The target is a cupin domain-containing protein from Aneurinibacillus. The binder, a 113-residue nanobody, is modelled against a site formed by β-strands and adjoining loops, where a hydrophobic patch lies among charged side chains.

Target sequence: MQVVKLKNLIEEKQIARAKVLSFDKGDIVNLQVKTGEKIARHQTPCDAVVTVVSGEVLFSAGEEAVRLTPGMLIHLKPHEDHELLAIEDASLLVMKIGENRNCGHHG

Starting nanobody: DVQLQASGGGSVQAGGSLRLSCVASQNGIFGLAAGWYRQVPGSQRERVALIVLEVIRYAGSVEGRFTISRDNAKNSIYLQMNNLKPEDSAVYYCRAYYRDDYWGQGTQVTVSS

A model of the two together, with the target as the first chain:
């Protein structure tokens, strides 16, 4: 059993990423973004689930955009373009689902 | 190519008001998200105001004094700045979040004591 307590990583940074869990079938990254900062469009090679722990973001994929708040999840298919913009200082979990090195970067 | 034109800066005494404008060269540029930032020499740009869809956020130092607005018909955003203080002196930049980041050229605001 692995237990992780998330830390505030953006006291001194605008954007921070930390891999908080890693196991054979996936990685979990904690992404933290200050208000007004943007994660530019990119894609990942595996299924990903993104959820907001705190704060609020505008999450865009393809031609759709949605506000994500705590209690919401979004699923991204492999190679689905996405970006986000923090509406409020945000902490997210990015859960990358897939075995071994097939998934590449998490983030 | 998308261009943003910022204007409305100038010199004003403390307690005064200014209204900044920013016009986009193409339609829809401010439709998702837009904002105003400011920078003094030697410092990083800081967020002043952000509008995302219908949600508005301000920096704590300007809340209650500044108002961001958007006029989609004129492809414009505005910053109404009231009760100006010397620490508000900076170059003000507009920003649009449409696929890429777009920035205006800046407009100088100088507030004297």
């Amino acid at each position: 059993m692995q237990v992780v307590k998330l830390k505030n990583l953006i006291e001194e940074k605008q954007i921070a990423r930390a891999k908080v869990l890693s196991f054979d079938k996936g990685d979990i990254v904690n992404l933290q973004v200050k208000t007004g900062e943007k994660i530019a469009r990119h894609q990942t090679p595996c299924d990903a689930v993104v959820t907001v722990v705190s704060g609020e973001v505008l999450f865009s994929a393809g031609e759709e955009a949605v506000r994500l708040t705590p209690g919401m999840l979004i699923h991204l298919k492999p190679h689905e373009d996405h970006e986000l913009l923090a509406i409020e200082d945000a902490s997210l979990l990015v859960m990358k689902i897939g075995e071994n090195r097939n998934c590449g970067h998490h983030g | 190519d998308v261009q943003l034109q910022a204007s409305g800066g100038g010199s004003v005494q403390a307690g005064g008001s200014l209204r900044l404008s920013c016009v986009a060269s193409q339609n829809g540029i401010f439709g998702l998200a837009a904002g105003w930032y400011r920078q003094v020499p030697g410092s990083q740009r800081e967020r002043v105001a952000l509008i995302v869809l219908e949600v508005i956020r301000y920096a704590g130092s300007v809340e209650g004094r500044f108002t961001i607005s958007r006029d989609n018909a004129k492809n414009s955003i505005y910053l109404q700045m009231n009760n100006l203080k010397p620490e508000d002196s900076a170059v003000y930049y507009c920003r649009a979040y449409y696929r890429d980041d777009y920035w205006g050229q800046g407009t100088q605001v100088t507030v004297s004591s």

The target's patch comprises Leu58, Leu85 and Ile87, with Gly36, Lys38, Arg41, Arg67 and several glutamates around it. Numbering is sequential along each chain and follows no antibody scheme. All structures and binding effects here are computed predictions, not laboratory measurements. Each round applies one or more swaps to the best design so far, called the reference.

## Round 1: D101Q

D101Q neutralizes a CDR3 aspartate that only grazes the target's Lys38. Predicted affinity falls, and the swap is dropped. The variant has no reliable pose, and so faint an original contact does little to explain why.

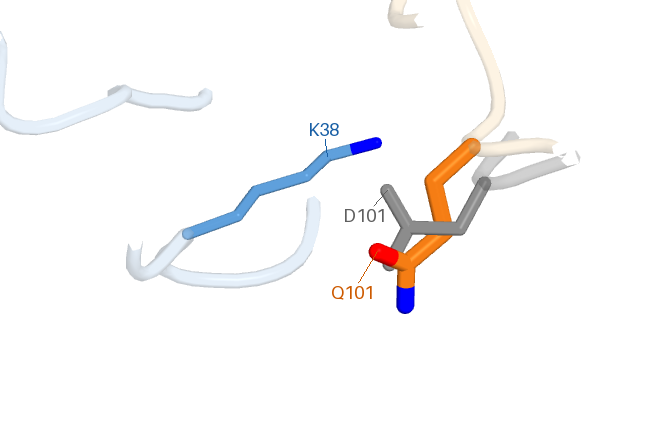
D101Q beside Lys38, with the old side chain in gray, the new one in orange and the target in blue. These views use one predicted model apiece and draw its polar contacts as dashes; only those that persist from model to model count as bonds in the text.

## Round 2: V52F

In CDR2, V52F enlarges a valine resting on target Leu58 and Ile87. The result is a fall in predicted affinity. No dependable complex emerges, perhaps because the ring is too bulky for the space valine fills.

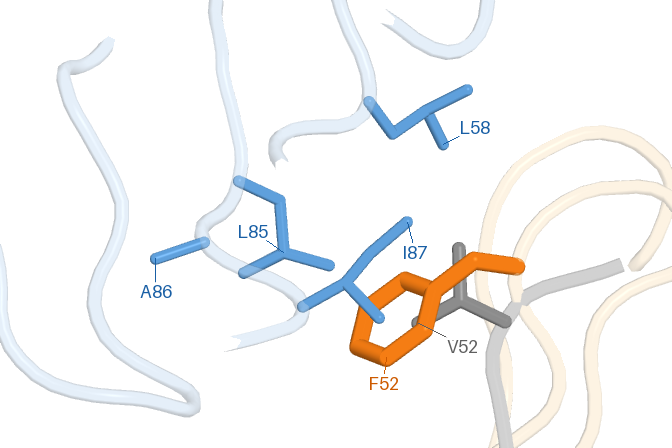
V52F with target Leu58, Leu85, Ala86 and Ile87.

## Round 3: R57F

R57F replaces a CDR2 arginine that forms a salt bridge with the target's Glu56 and lies against its Ile87. Predicted affinity falls, and the nanobody's placement becomes uncertain. Phenylalanine cannot pair with glutamate, which is a likely cost.

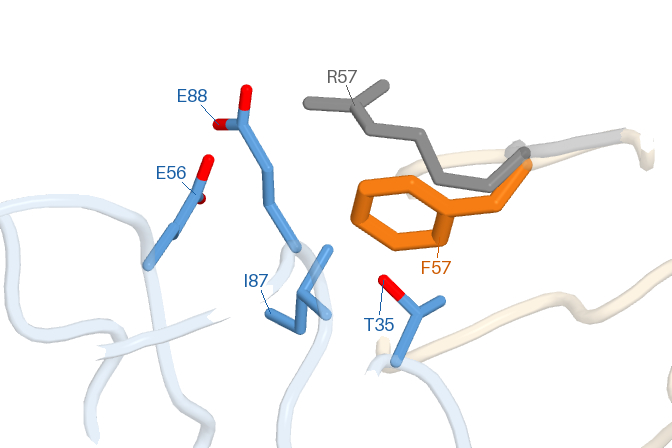
R57F laid onto the reference pose, near target Glu56, Ile87 and Glu88.

## Round 4: Y97W

Y97W alters a CDR3 tyrosine that hydrogen-bonds to the target's Gly36 backbone and contacts its Lys38 and Leu85. With tryptophan, predicted affinity falls. The new contacts cannot be assigned, but the larger ring may fail to reproduce tyrosine's fit.

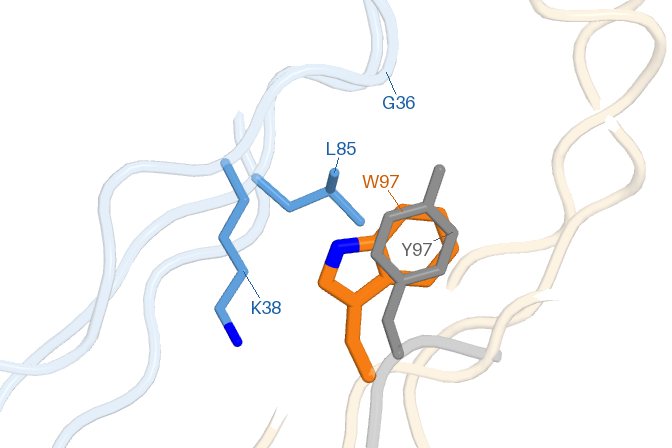
Y97W with target Gly36, Lys38 and Leu85.

## Round 5: L53F

L53F puts an aromatic ring where a CDR2 leucine meets target Leu58 and Arg67. Predicted affinity falls, so the starting nanobody remains the reference. The pose is unresolved, and this spot may suit a branched side chain better than a flat one.

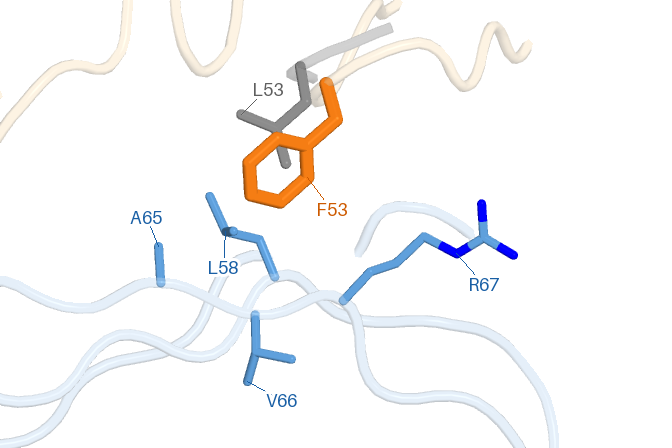
L53F with target Leu58, Ala65, Val66 and Arg67.

## Round 6: R99H

R99H changes a CDR3 arginine whose backbone hydrogen-bonds to target Lys38 and whose positive charge sits near target Arg41. Predicted affinity rises, and the variant becomes the reference.

His99 lies against target Glu83 and hydrogen-bonds to it, while the nanobody's framework Tyr37 loses its bond to the target's Gly36 backbone. The new contact and relief of charge repulsion probably outweigh that loss.

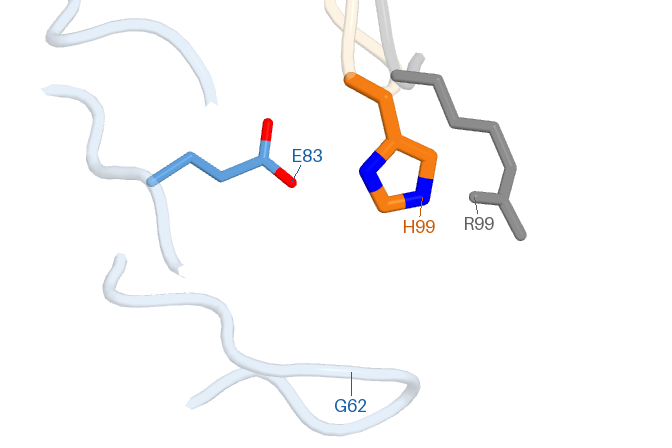
R99H with target Gly62 and Glu83.

## Round 7: L32P, E54R, R57M

L32P changes a CDR1 leucine that brushes target Leu58 and Ala65. In CDR2, E54R replaces the salt-bridge partner of target Arg67, and R57M replaces an arginine now paired with target Glu56 and Glu88. Predicted affinity falls sharply, leaving no credible pose. Broken charge pairing is a plausible cause, though proline could also distort CDR1.

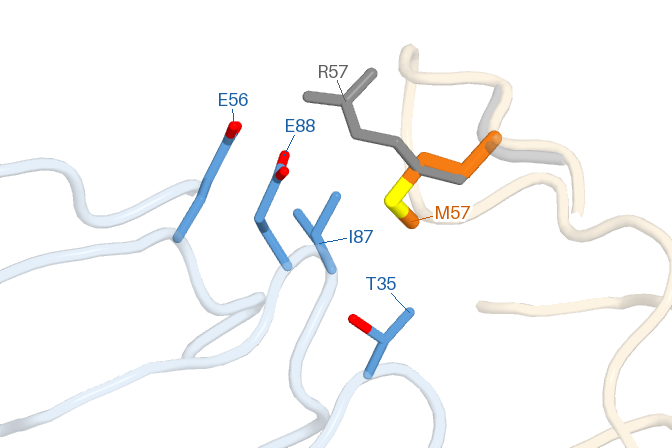
R57M laid onto the reference pose, near target Glu56, Ile87 and Glu88.

## Round 8: R95F, Y97P, D100K

R95F, Y97P and D100K all lie in CDR3. Arg95 hydrogen-bonds to the target's Gly36 backbone, Tyr97 touches target Lys38 and Leu85 and bonds to target Glu83, and Asp100 skims that same lysine. A large fall in predicted affinity follows. The complex cannot be modelled with confidence; losing the tyrosine ring or placing lysine near lysine could contribute, but neither is isolated.

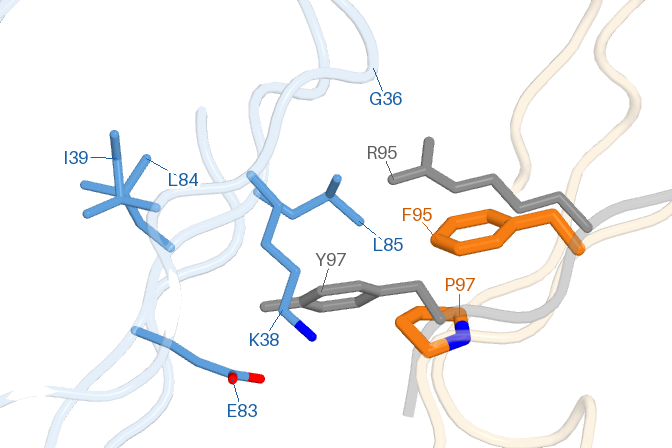
Y97P and R95F with target Gly36, Lys38, Glu83 and Leu85.

## Round 9: R57Q, Y97F, D100E

R57Q removes the charge paired with target Glu56 and Glu88, Y97F takes the hydroxyl from the tyrosine bonded to target Glu83, and D100E lengthens a residue grazing target Lys38. Predicted affinity falls steeply. No clear pose forms, suggesting that even swaps of similar shape can be costly when polar partners are lost together.

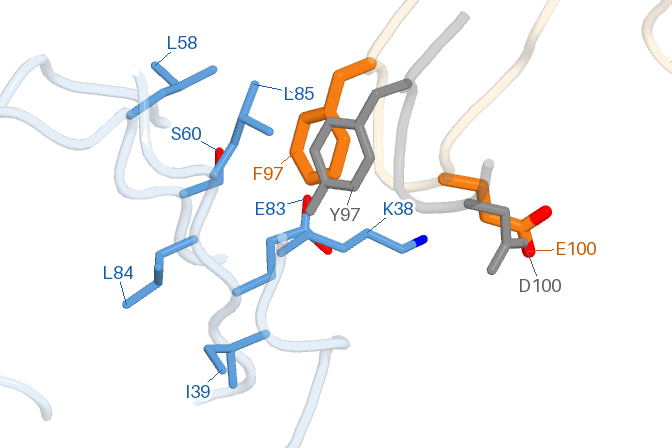
Y97F and D100E with target Lys38, Leu58, Glu83 and Leu85.

## Round 10: L50Y, R95Y, H99K

L50Y enlarges a CDR2 leucine in light contact with target Thr35, Gly36 and Ala86. R95Y and H99K replace the hydrogen-bond partners of target Gly36 and Glu83, respectively. Together they bring a large fall in predicted affinity. The placement is unreliable, and crowding, lost bonds or renewed positive charge near target Arg41 might each play a part.

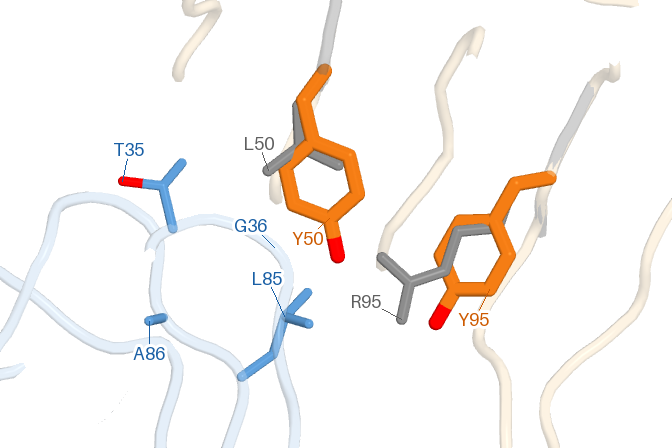
L50Y and R95Y laid onto the reference pose, with target Thr35, Gly36, Leu85 and Ala86.

## Round 11: A33G, H99K, D101S

A33G trims a CDR1 alanine that just reaches target Leu85, and H99K replaces the histidine on target Glu83. D101S removes an aspartate that, in this reference, forms a salt bridge with target Lys38. Predicted affinity falls far below the reference. With no trustworthy structure, the loss of polar CDR3 contacts is only a possible explanation.

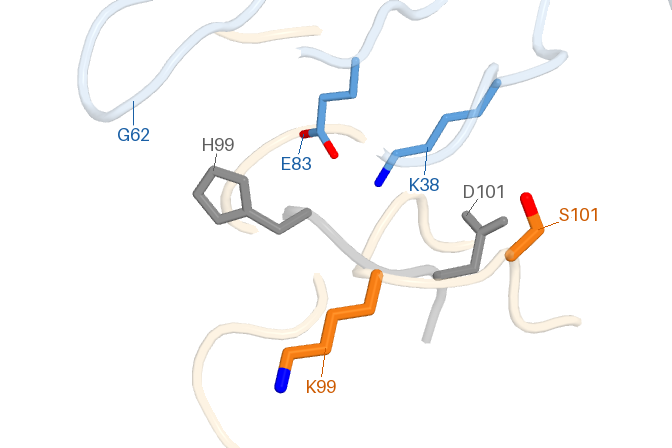
H99K and D101S with target Lys38, Gly62 and Glu83.

## Round 12: V55I

V55I adds one carbon to a CDR2 valine lying against target Arg67 and Ile87. Predicted affinity falls. Isoleucine keeps both contacts, but in CDR3 His99 loses its hydrogen bond to target Glu83 while Tyr97 settles against that glutamate. The cost may therefore arise away from the swap itself.

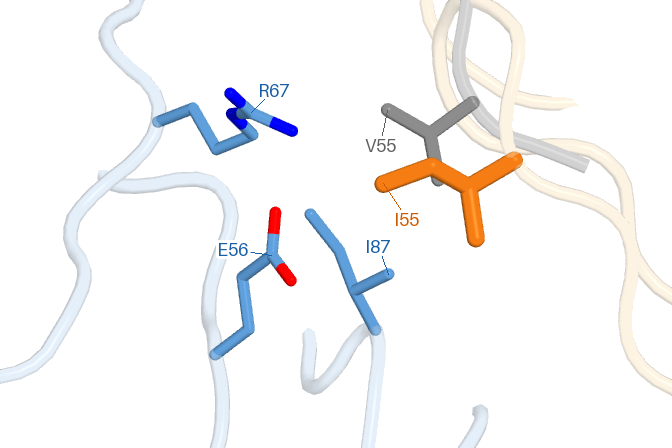
V55I with target Glu56, Arg67 and Ile87.

## Round 13: A33W

A33W greatly enlarges the CDR1 alanine at the edge of target Leu85. Predicted affinity falls sharply, and the nanobody finds no convincing position. A light contact need not mean spare room, and tryptophan may crowd the interface or neighbouring loops.

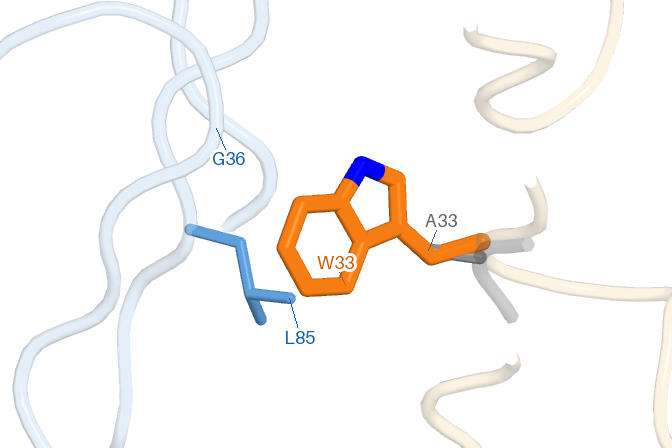
A33W with target Gly36 and Leu85.

## Round 14: V55I, Y58I, D101S

V55I, at the contact with target Arg67 and Ile87, is joined by Y58I, at a CDR2 position with no consistent target contact, and D101S, at the salt bridge to target Lys38. The fall in predicted affinity is large, and the pose is uncertain. V55I is unfavorable alone, and losing the bridge may add to its cost.

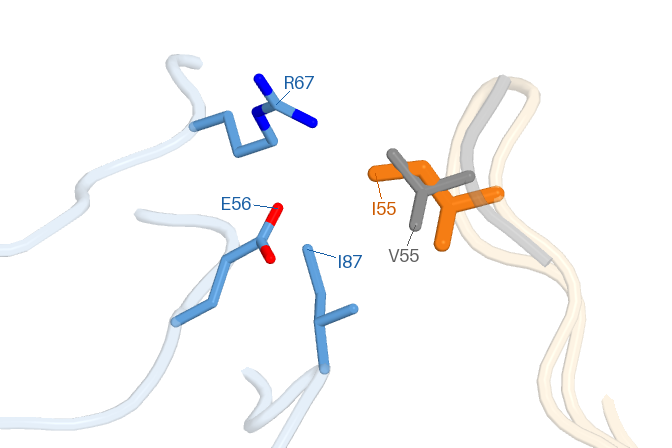
V55I beside target Glu56, Arg67 and Ile87.

## Round 15: R95F

R95F alone replaces the CDR3 arginine bonded to the target's Gly36 backbone. Predicted affinity falls steeply, so the reference still carries only R99H. No firm pose is found, possibly because phenylalanine's side chain cannot make that hydrogen bond and nothing compensates.

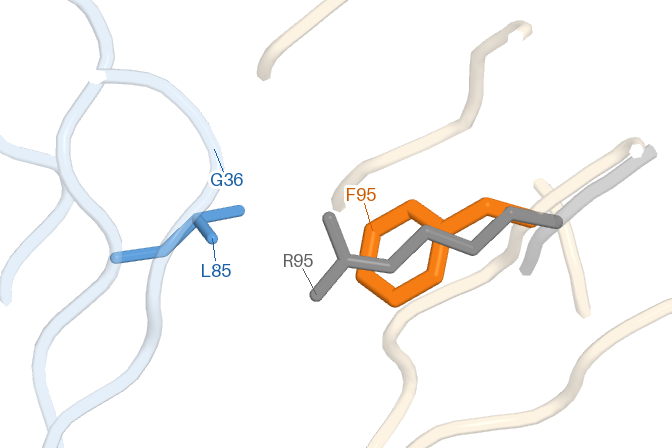
R95F with target Gly36 and Leu85.

## Round 16: L32W, R95F, D101Q

L32W enlarges the CDR1 leucine that brushes target Leu58 and Ala65. R95F replaces the arginine bonded to target Gly36, and D101Q neutralizes the aspartate paired with target Lys38. Predicted affinity rises sharply, and all three swaps enter the reference.

The pose shifts. Trp32 spreads across target Ser60, Glu63, Ala65 and Glu83, whereas Phe95 only skims target Leu85. Gln101 stays against target Lys38 and takes over the bond to the target's Gly36 backbone. Framework Arg47 leaves target Thr35 and bonds to the backbone of target Ile87. In CDR2, Val52 gains contact with target Arg67 and Leu53 with target Ala65, while Val55 loses target Ile87.

R95F and D101Q are each unfavorable as single swaps, so their effects appear to depend on context. Glutamine may supply the bond that arginine gives up while tryptophan supports the shifted pose, but no one swap can take the credit.

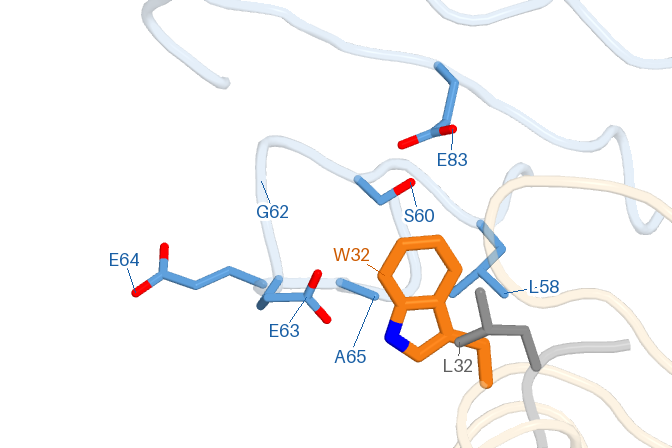
L32W with target Leu58, Ser60, Glu63, Ala65 and Glu83.

## Round 17: Y98R

Y98R replaces a CDR3 tyrosine that hydrogen-bonds to target Glu63. Predicted affinity rises, and the swap is kept. Arg98 forms a salt bridge with the same glutamate, and the neighbouring Tyr97 gains a hydrogen bond to target Glu83. A positive charge probably complements this acidic loop better than a neutral hydroxyl does.

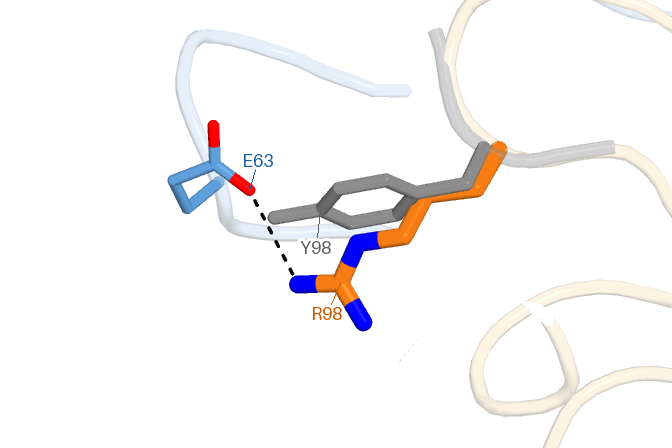
Y98R with target Glu63.

## The resulting design

The best design overall comes from round 17 and carries L32W, R95F, Y98R, R99H and D101Q. Its predicted affinity is far above that of the start, and its interface is modelled with confidence.

Final nanobody: DVQLQASGGGSVQAGGSLRLSCVASQNGIFGWAAGWYRQVPGSQRERVALIVLEVIRYAGSVEGRFTISRDNAKNSIYLQMNNLKPEDSAVYYCFAYRHDQYWGQGTQVTVSS

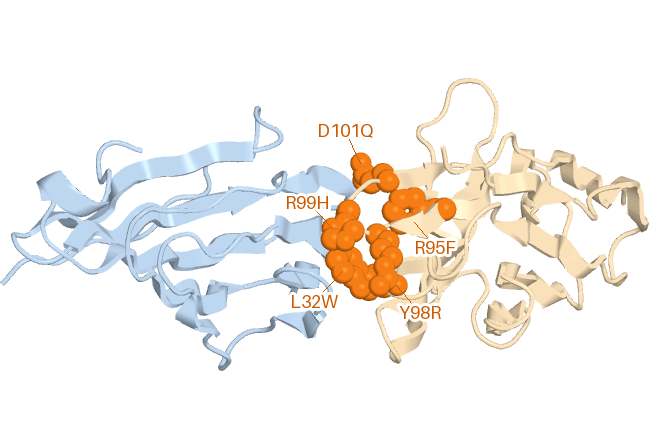
The final complex, with the target in pale blue, the nanobody in pale orange and side chains that differ from the start as orange spheres.

The predictions favor aliphatic CDR2 side chains of modest size. Leu50, Val52, Leu53 and Val55 together cover the target surface around Leu58, Arg67 and Ile87. Aromatic rings extend this cover, with Trp32 over target Ser60, Glu63 and Ala65, and Tyr97 over target Leu58 and Leu85 while bonding to target Glu83.

Around that core, the predictions favor complementary charges: Arg57 for target Glu56 and Glu88 (despite the target's nearby Arg67), Arg47 for target Glu88, Arg98 for target Glu63 and Asp100 for target Lys38. Histidine suits binder position 99, where it hydrogen-bonds to the mixed charges of target Arg41, Glu63 and Glu83. The target's Gly36 backbone keeps a partner in every reference, finally the nanobody's Gln101.

The predictions disfavor extra bulk at binder positions 33, 52, 53 and 55, replacement of Arg57 or Tyr97, and a long, positive side chain at 99. They favor Phe95 only in the company of Trp32 and Gln101, so those three are best carried together.